Nanobody variants against an Acidobacteriota DUF2442 domain

The nanobody covered a largely nonpolar surface of a DUF2442 domain-containing protein from Acidobacteriota, made up of short helices, a neighbouring strand and a loop near the C-terminus. All structures and binding effects described here were computed, and none was measured in a laboratory.

Target sequence: MIKIIEARALSPYRLYVKFSDGEEGEIDLSALAGQGVFAAWNDPEFFKRVHISSTGRSLEWGNLIDLCADSLYMSLTGQSPQELFPKLAHEGMRA

Starting nanobody (VHH): QVQLVESGGGSVQAGGSLRLSCAASGNTKIILVMGWFRQAPGKEREGVAALLVKRGTTYYADSVKGRFTVSLDNAKNTVYLQMNSLKPEDTALYYCAAMGLYSSPSEFGEDGFNYWGQGTQVTVSA

Predicted complex (target, then binder):
Amino acid sequence: MIKIIEARALSPYRLYVKFSDGEEGEIDLSALAGQGVFAAWNDPEFFKRVHISSTGRSLEWGNLIDLCADSLYMSLTGQSPQELFPKLAHEGMRA
Amino acid sequence: QVQLVESGGGSVQAGGSLRLSCAASGNTKIILVMGWFRQAPGKEREGVAALLVKRGTTYYADSVKGRFTVSLDNAKNTVYLQMNSLKPEDTALYYCAAMGLYSSPSEFGEDGFNYWGQGTQVTVSA
């Protein structure tokens, strides 16, 4: 399983993340901002307090917001981190 | 919140073609994966095809590979399933599903599809 090994807030609502397989980069979370529990990110100091969970399997903001490593990985890379769809075969080429 | 509405189902003779559509609305920017599932009478629901939105990477079940094509029109927030060379075994209720970026710690993998359409019937006669 891939894990998050580095994470930091760059600006509302952008993060730098690095994964255990070496993939790294910026993720834009603005599509979530202001909706439901993500309204808490309207406070930029709260957004800055992102941390990696003890398992490395999520990013957390207090006990309120939790984002899964696999979803963040797909958001960053556009690729599945492992056999996400075990009954489906990868085509390799887009139409 | 994301809503999915399927259309394009119907009846066709074996060897024929159908094109299913799935229009997404609401906060569509959170969608990471669009997928098609189907359930035949007396069988468990199975994955048919999936498309990762960012790069357009596609996945297919072995039973449909070479016959079905999933594609996305980002401008219309609509995913399509082109079904060619249809067989009676393809008869099923077809569902559009989407996997989004989550705030919840609980779900990833096949069960990570949080948004589902109502389903559209495809019937293929011999």
């Amino acid at each position: 399983m891939i894990k998050i090994i580095e994470a930091r807030a760059l600006s509302p609502y952008r993060l730098y993340v690095k994964f255990s397989d070496g993939e790294e980069g910026e993720i834009d979370l603005s599509a979530l901002a202001g909706q439901g529990v993500f309204a808490a990110w309207n406070d930029p100091e709260f957004f800055k307090r992102v941390h990696i969970s003890s398992t490395g399997r999520s990013l957390e903001w207090g006990n309120l917001i939790d984002l899964c490593a696999d979803s963040l990985y797909m958001s960053l890379t556009g690729q599945s981190p492992q056999e996400l769809f075990p009954k489906l075969a990868h085509e390799g080429m887009r139409a | 919140q994301v809503q999915l509405v399927e259309s394009g189902g119907g009846s066709v003779q074996a060897g024929g073609s159908l094109r299913l559509s799935c229009a997404a609305s609401g906060n569509t920017k959170i969608i990471l994966v669009m997928g098609w599932f189907r359930q035949a009478p007396g069988k468990e629901r199975e994955g048919v095809a999936a498309l990762l939105v960012k790069r357009g990477t596609t996945y297919y079940a072995d039973s449909v590979k070479g016959r079905f094509t999933v594609s996305l029109d980002n401008a219309k927030n609509t995913v399509y399933l082109q079904m060619n060379s249809l067989k009676p075994e393809d008869t099923a209720l077809y569902y559009c599903a989407a996997m989004g970026l989550y705030s919840s710690p609980s779900e990833f993998g096949e069960d990570g599809f949080n948004y589902w359409g109502q389903g559209t019937q495809v019937t293929v006669s011999a």

Numbering is sequential along each chain and follows no antibody scheme. At the start, the binder's CDR1 touched target Ala31, Leu32, Gln35 and the helix bearing Ser71, Met74 and Ser75. CDR2 followed that helix into the loop containing Phe85, while CDR3 reached Leu32, Cys68 and Ser71, among others. Every substitution below was made in the binder, and each variant was built on the running best and compared with it.

The first variant combined K29L in CDR1, R55G in CDR2 and P105L in CDR3, and predicted binding was about the same. Binder Arg55 had packed against target Gly78 and Gln79, whereas glycine only brushed Gly78. Position 29 grazed target Ala31 as either residue, and position 105 had no steady partner, so the added leucines found little to cover. The starting design remained the running best.

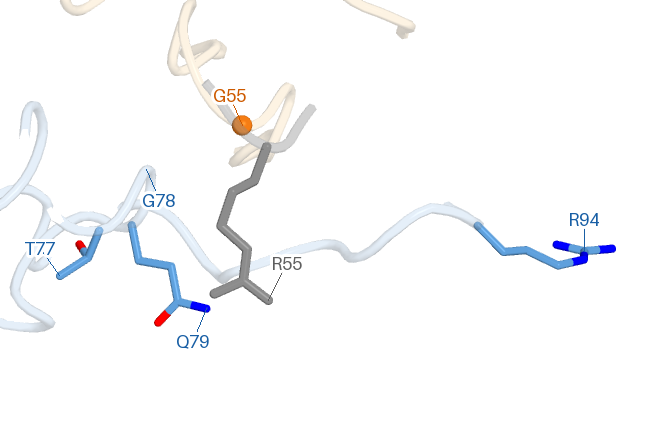
R55G near target Thr77, Gly78, Gln79 and Arg94, with the old side chain gray, the new one orange and target residues blue. Only one of the repeated predictions is pictured each time, with dashes for its possible hydrogen bonds; a bond that most other predictions lack is treated as absent in the text.

With L32G in CDR1 and L101I and F108A in CDR3, the nanobody came out behind in the prediction. Binder Leu32 had rested on target Ser71, Met74 and Ser75, Leu101 on target Leu32 and Ser71, and Phe108 on a patch including Cys68, Met74 and Leu84. The model could not place the variant with confidence, so its contacts were unknown. Removing so much nonpolar bulk was a plausible cause, though no single substitution could be blamed.

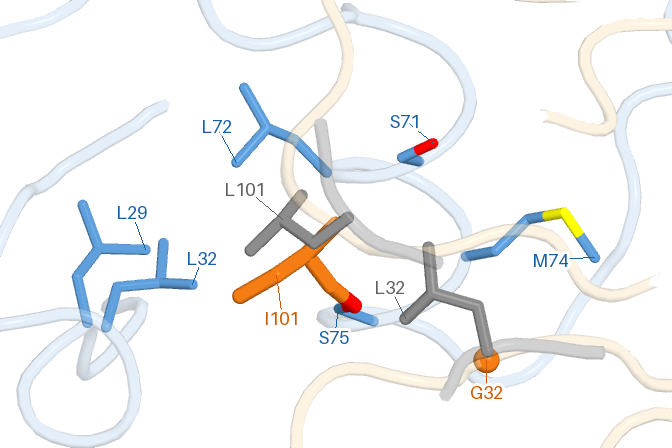
L101I and L32G with target Leu29, Leu32, Ser71, Leu72, Met74 and Ser75.

Y102E, alone in CDR3, made predicted binding far stronger. The tyrosine had only skimmed target Leu67, Cys68 and Ser71, while the glutamate packed against Phe38. Glutamate can lay its methylene groups on an aromatic ring and leave its charge in water, which may have suited this site, but the contacts did not fully explain so large a gain. This variant became the running best.

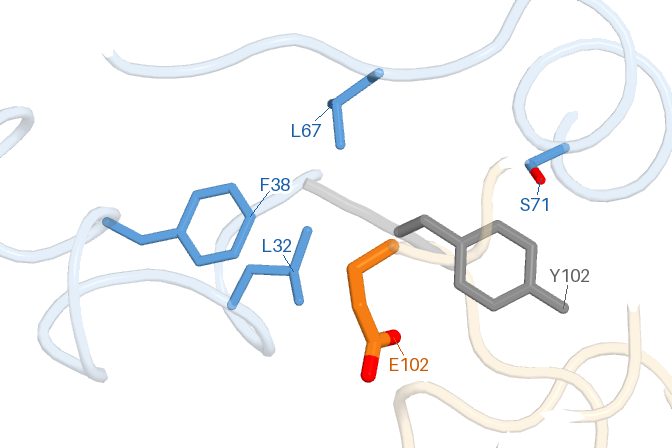
Y102E among target Leu32, Phe38, Leu67 and Ser71.

Next came I30V in CDR1, Y59D in CDR2 and M99R in CDR3, which together came out ahead in the prediction. Val30 kept the isoleucine's packing on target Ala31 and Leu32. Asp59 gave up the tyrosine's contacts with target Leu88 and His90, stayed on Leu84 and hydrogen-bonded to its backbone, despite lying near the like charge of Glu83. Arg99 preserved the methionine's packing on target Met74 and added a hydrogen bond to Ser71, as a long chain with a polar tip can.

The pose also shifted: binder Val33 reached target Leu84, Glu102 reached target Leu32, and Ser103 lost a backbone hydrogen bond to Ser71. The credit could not be divided, and all three substitutions passed into the running best.

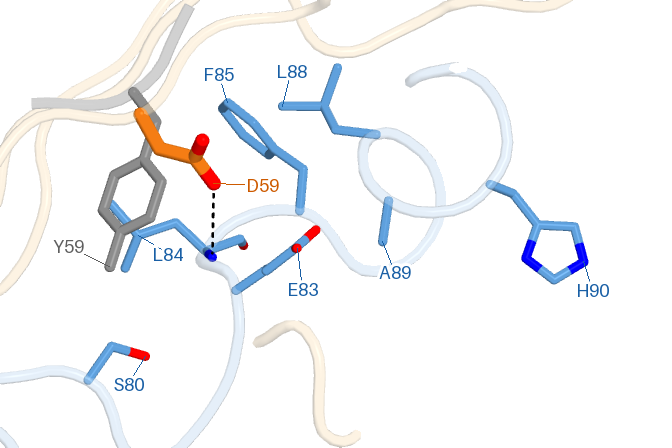
Y59D beside target Glu83, Leu84, Phe85, Leu88 and His90.

The CDR3 pair E102M and S104K left the nanobody less likely to bind, by the model. Methionine made only glancing contact with target Phe38, Asp66 and Leu67, where glutamate had packed on Leu32 and Phe38. Lys104 gained a backbone-to-backbone hydrogen bond with target Asp66, a bond that did not use its positive charge. In the shifted pose, binder Asp59 lost its hydrogen bond and Leu101 left target Leu29. Neither substitution was kept.

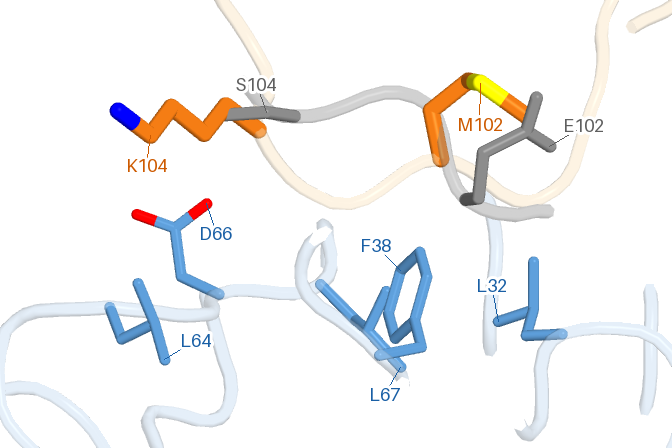
E102M and S104K with target Leu32, Phe38, Leu64, Asp66 and Leu67.

E102Y restored the original tyrosine, and predicted binding was weaker. The ring packed on target Leu32, Phe38 and Leu67, but binder Asp59 came away from target Leu84 and Leu101 from Leu29. The bulkier residue may have disturbed the seating of the rest of the binder. Glutamate stayed, having now been preferred to tyrosine in two backgrounds.

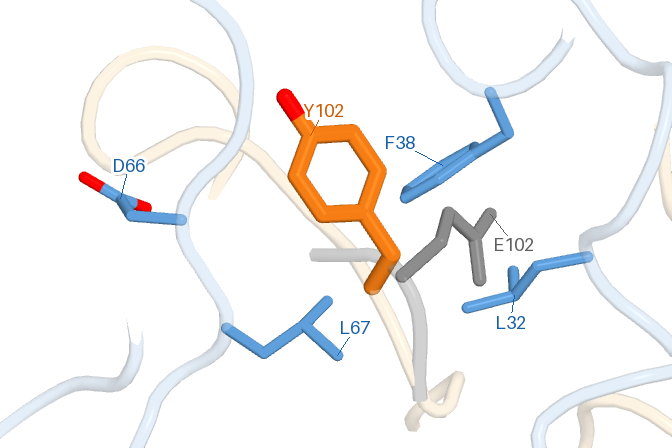
E102Y against target Leu32, Phe38, Asp66 and Leu67.

A variant carrying N27V in CDR1 with E102L and S106K in CDR3 fell far behind in the prediction. Binder Asn27 had hydrogen-bonded to target Gln35 and the backbone of Ala31, and valine, lacking a polar group, merely packed on Gln35. Leu102 lay only loosely by target Phe38, Asp66 and Leu67, position 106 still had no steady partner, and Asp59 lost its hydrogen bond. The changes at 27 and 102 were the likelier causes, although they were not tested separately.

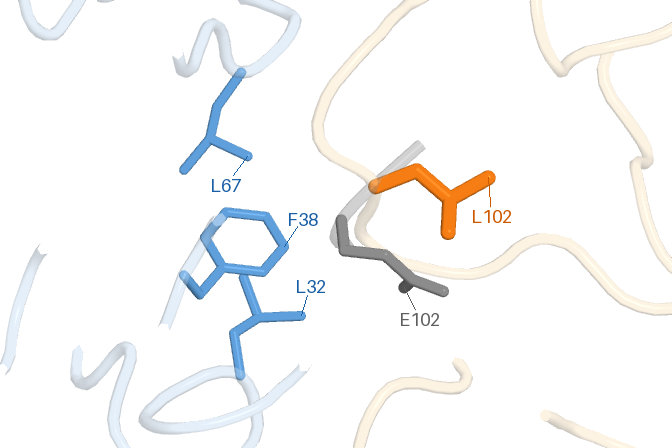
E102L near target Leu32, Phe38 and Leu67.

L51R in CDR2 weakened predicted binding. The leucine had no steady contact with the target, and arginine just grazed Leu84. Binder Asp59 gained packing on target Phe85, and Phe108 on Met74 and Pro86, so the contacts did not account for the loss. This position usually faces the nanobody's own core, where a charge could be costly. Leucine was retained.

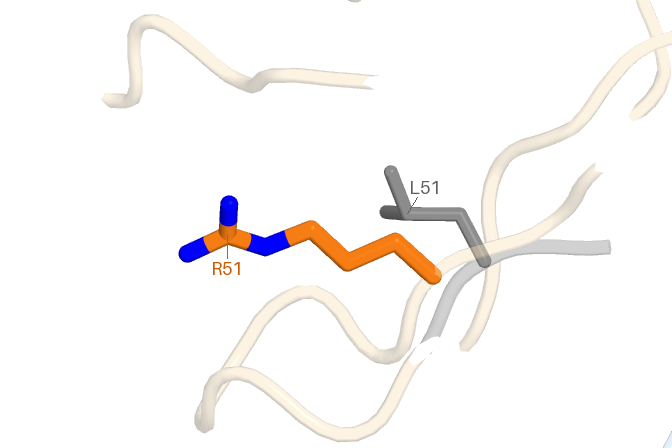
L51R, with no target residue close enough to be drawn.

When R99M and E102F were made together in CDR3, the binder was much less likely to bind, by the model. Met99 could not make the arginine's hydrogen bond to target Ser71 and hardly reached Met74. Phe102 left target Leu32 and Phe38 for Cys68, Asp70, Ser71 and Met74, forming backbone hydrogen bonds with Cys68 and Ser71. Binder Leu101, Ser103 and Phe108 also gained packing, but binder Leu32 lost target Met74, and Val33 and Asp59 lost Leu84. The new CDR3 contacts apparently did not repay those given up, and the pair was dropped.

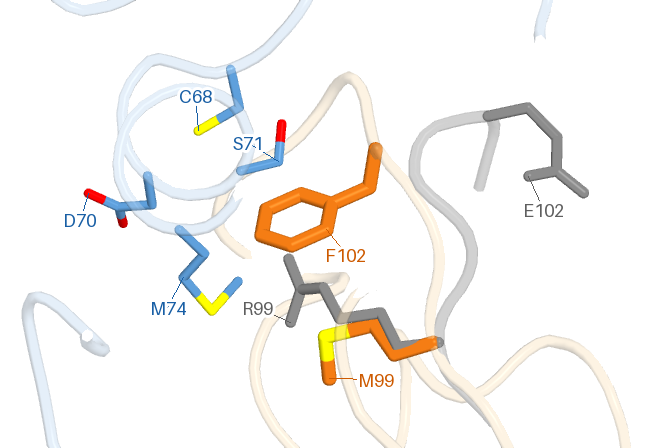
E102F and R99M with target Cys68, Asp70, Ser71 and Met74, the old binder laid onto the new pose.

P105Q in CDR3 made no real difference to predicted binding. Proline had by now come to pack on target Cys68, which glutamine only brushed. Binder Ser103 and Ser106 gained backbone hydrogen bonds to target Ser71 and Gln82 respectively, while Val33 and Asp59 slipped off Leu84. Gains and losses may have cancelled, and proline stayed.

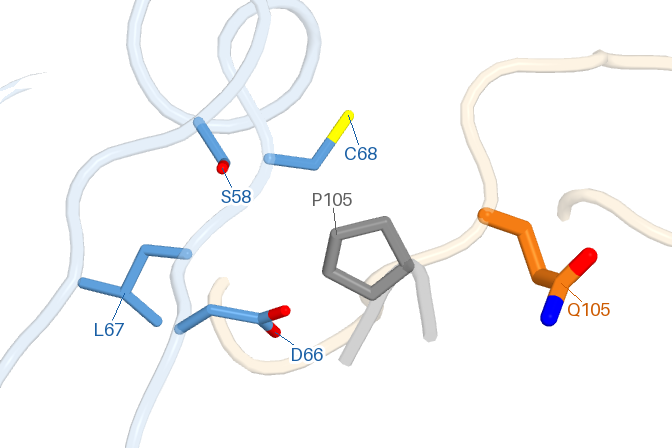
P105Q next to target Ser58, Asp66, Leu67 and Cys68.

R55P in CDR2, joined by R99S and S106D in CDR3, gave far weaker predicted binding. Pro55 still packed on target Gly78, and position 106 remained without a steady partner. Ser99, presumably too short, lost the arginine's hold on target Ser71 and Met74. The pose moved, costing binder Lys54 its hydrogen bond to the Ser75 backbone and its packing on Gly78, and Asp59 its hydrogen bond. Either the shortened residue 99 or a proline-constrained CDR2 could have been responsible.

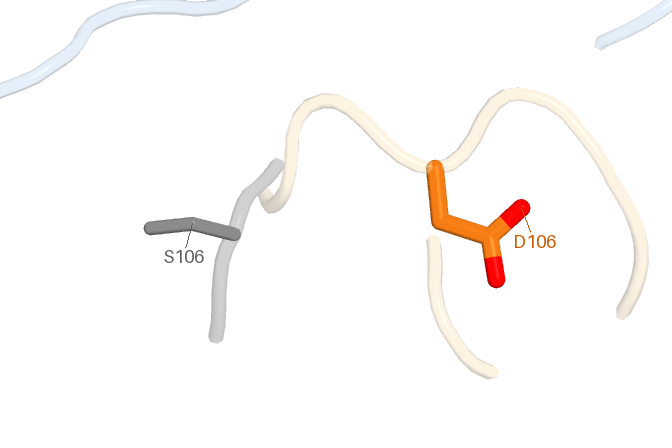
S106D, with the old binder laid onto the new pose and no target residue near enough to draw.

The CDR2 substitution L51I came out level in the prediction. Neither residue contacted the target steadily, and the tolerance of isoleucine, unlike arginine, fitted a position that needed to be nonpolar for the binder's own fold. Binder Asp59 lost its hydrogen bond to target Leu84 at no evident cost. The running best was unchanged.

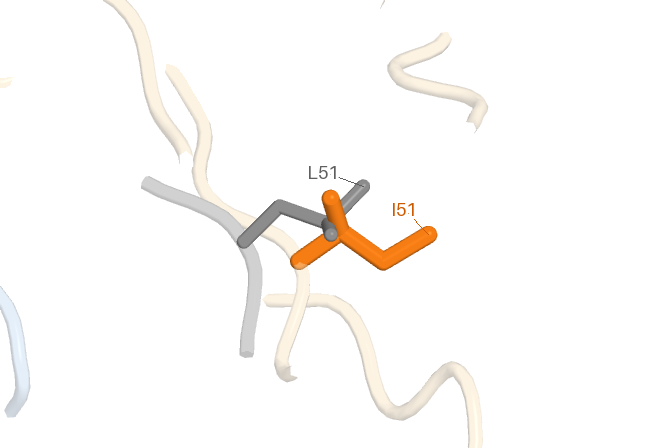
L51I, with no target residue within drawing range.

Three CDR3 substitutions, R99F, E102G and D111S, put the next variant behind in the prediction. Phe99 spread over target Cys68, Asp70, Ser71 and Met74 but could not supply the hydrogen bond to Ser71. Gly102 had only faint contact with target Leu32, Phe38 and their neighbours, and position 111 traded a light touch on Pro86 for one on Lys87. As the pose shifted, binder Val33 left target Leu84, Leu52 left Met74, and Asp59 lost its hydrogen bond while gaining Phe85. The broader packing at 99 did not rescue the combination.

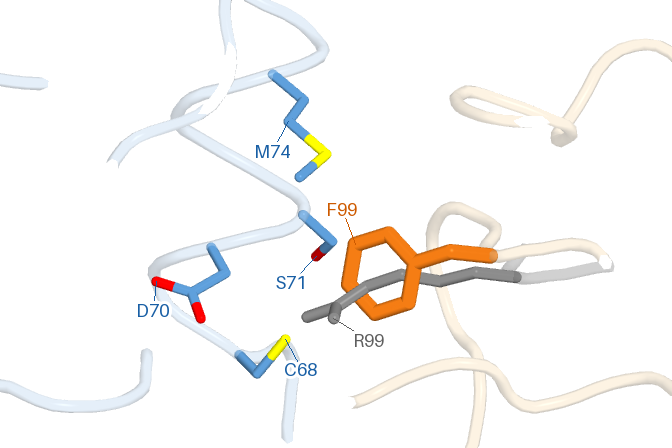
R99F over target Cys68, Asp70, Ser71 and Met74.

R55G, this time on its own, left the nanobody about as likely to bind, by the model. Packing on target Gly78 dwindled to a graze. Binder Glu110 gained a salt bridge with target Lys87, while Asp59 lost its hydrogen bond and Leu101 its contact with Leu29. As in the first variant, the arginine seemed dispensable, though it remained in the running best.

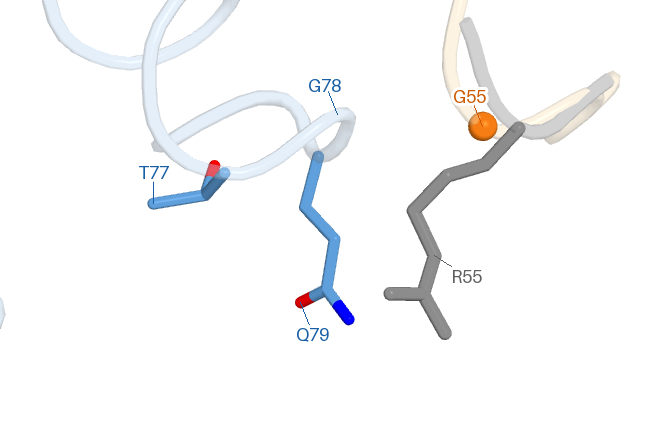
R55G alongside target Thr77, Gly78 and Gln79.

Predicted binding for N27R in CDR1, L52E in CDR2 and S106N in CDR3 was weaker. Arg27 kept the hydrogen bonds to target Ala31 and Gln35 and added one to the Ala33 backbone, while Asn106 only brushed target Arg57. Binder Leu52 had nestled among target Met74, Gln79, Ser80 and Leu84, but glutamate packed on Gly78 alone. A charge poorly suited to that partly hydrophobic site was the likeliest explanation, and the set was discarded.

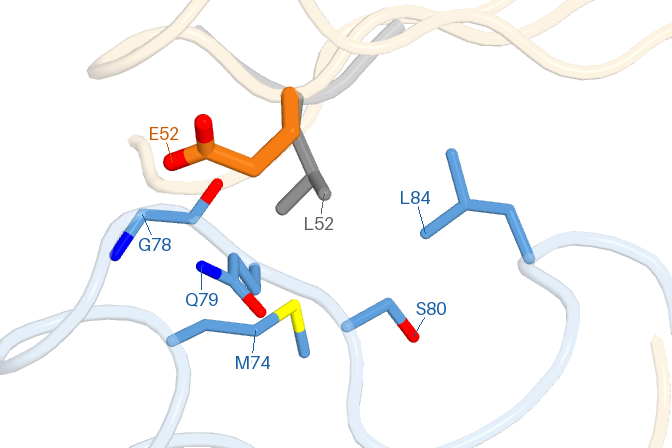
L52E with target Met74, Gly78, Gln79, Ser80 and Leu84.

With S103F and F108L in CDR3, the model rated the nanobody more likely to bind. Phe108, well packed in the starting design, had no steady contact in the running best, whereas leucine settled on target Cys68, a suitably nonpolar partner. Ser103 had grazed Cys68, and phenylalanine did little more, brushing Asp66 as well. Binder Asp59 lost its hydrogen bond and Leu101 left target Leu29. The contacts pointed toward Leu108, but neither substitution was tested alone, and both entered the running best.

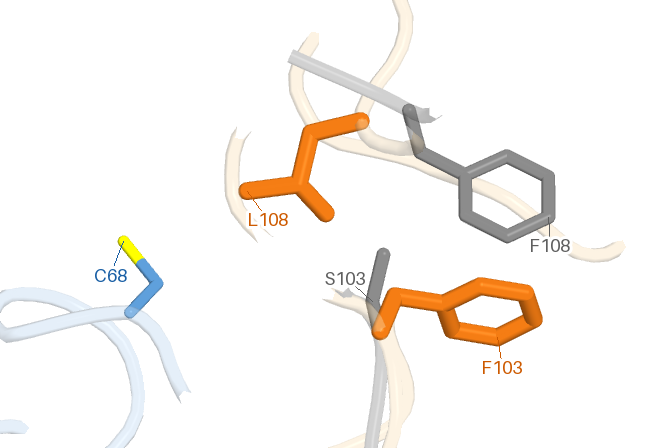
F108L and S103F near target Cys68.

After S104T in CDR3, predicted binding was essentially unchanged. Serine had packed on target Asp66, threonine touched it more lightly, and binder Leu32 lost contact with target Met74. The extra methyl group offered no apparent benefit, so serine stayed.

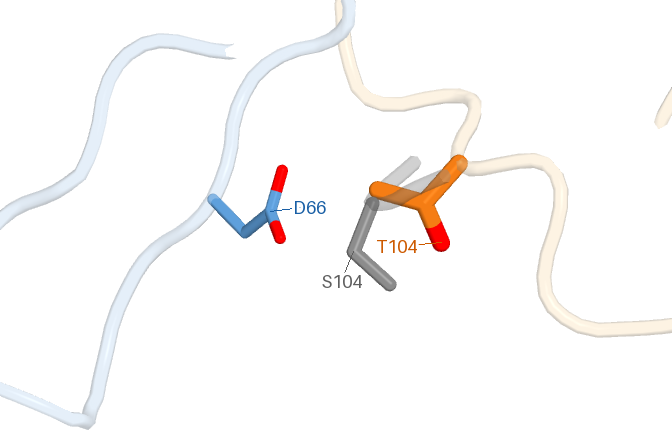
S104T beside target Asp66.

G100A, also in CDR3, came out neither ahead nor behind in the prediction. Glycine had only skimmed target Ser71, and alanine had no steady contact, suggesting that the loop tolerated a methyl group without using it. Glycine was kept.

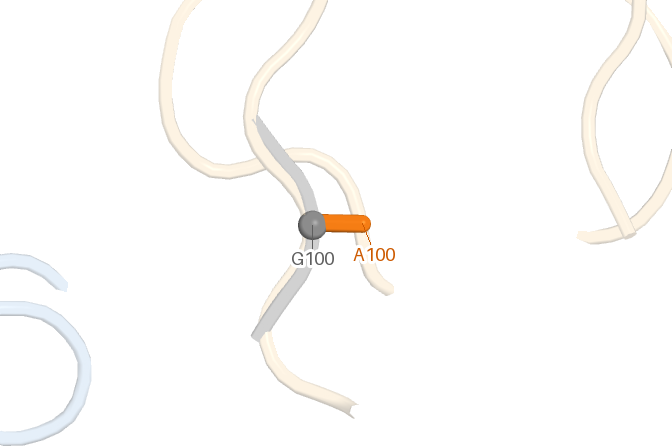
G100A, with no target residue close enough to appear.

The best design overall carried I30V, Y59D, M99R, Y102E, S103F and F108L. It came out far ahead of the start in the prediction, with a confidently modelled interface.

Final nanobody: QVQLVESGGGSVQAGGSLRLSCAASGNTKVILVMGWFRQAPGKEREGVAALLVKRGTTDYADSVKGRFTVSLDNAKNTVYLQMNSLKPEDTALYYCAARGLEFSPSELGEDGFNYWGQGTQVTVSA

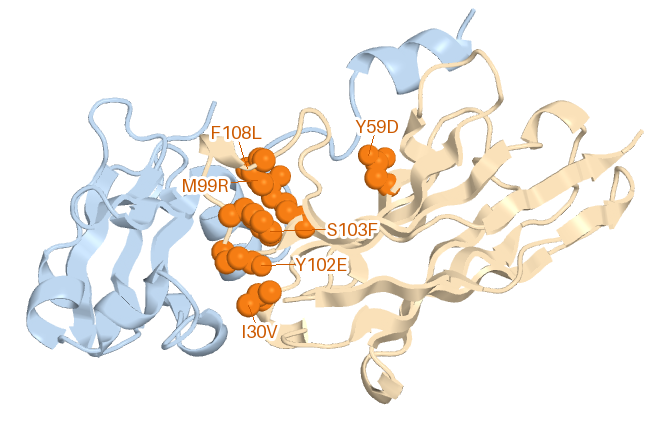
The whole final complex, with the target pale blue, the binder pale orange and the side chains that differ from the start as orange spheres.

The predictions favored a binder with nonpolar side chains over the target's helices and adjoining loop. Binder Val30 and Leu101 covered target Leu32, and binder Leu32, Val33 and Leu52 gathered around Met74, the last two also reaching Leu84. Binder Phe37 and Ala50 met target Phe85, and Leu108 sat on Cys68. Hydrogen bonds ran from binder Asn27 to target Ala31 and Gln35, from Lys54 to the Ser75 backbone, and from Thr57 to Gly78 and Gln79. Several of these binder positions were never varied, so their role was inferred from the structure alone.

The clearest preference was for glutamate at binder position 102, against target Phe38. A long side chain able to donate a hydrogen bond also appeared to suit position 99, where arginine engaged both Ser71 and Met74, although that evidence came only from combined substitutions. Positions 55, 100, 104 and 105 tolerated the replacements tried, and the Asp59 hydrogen bond was expendable. The predictions argued against tyrosine at 102 and arginine at 51. Less directly, they also disfavored hydrophobic residues or glycine at 102, a charge at 52, a nonpolar residue at 27, and stripping bulk from 32 and 108 together.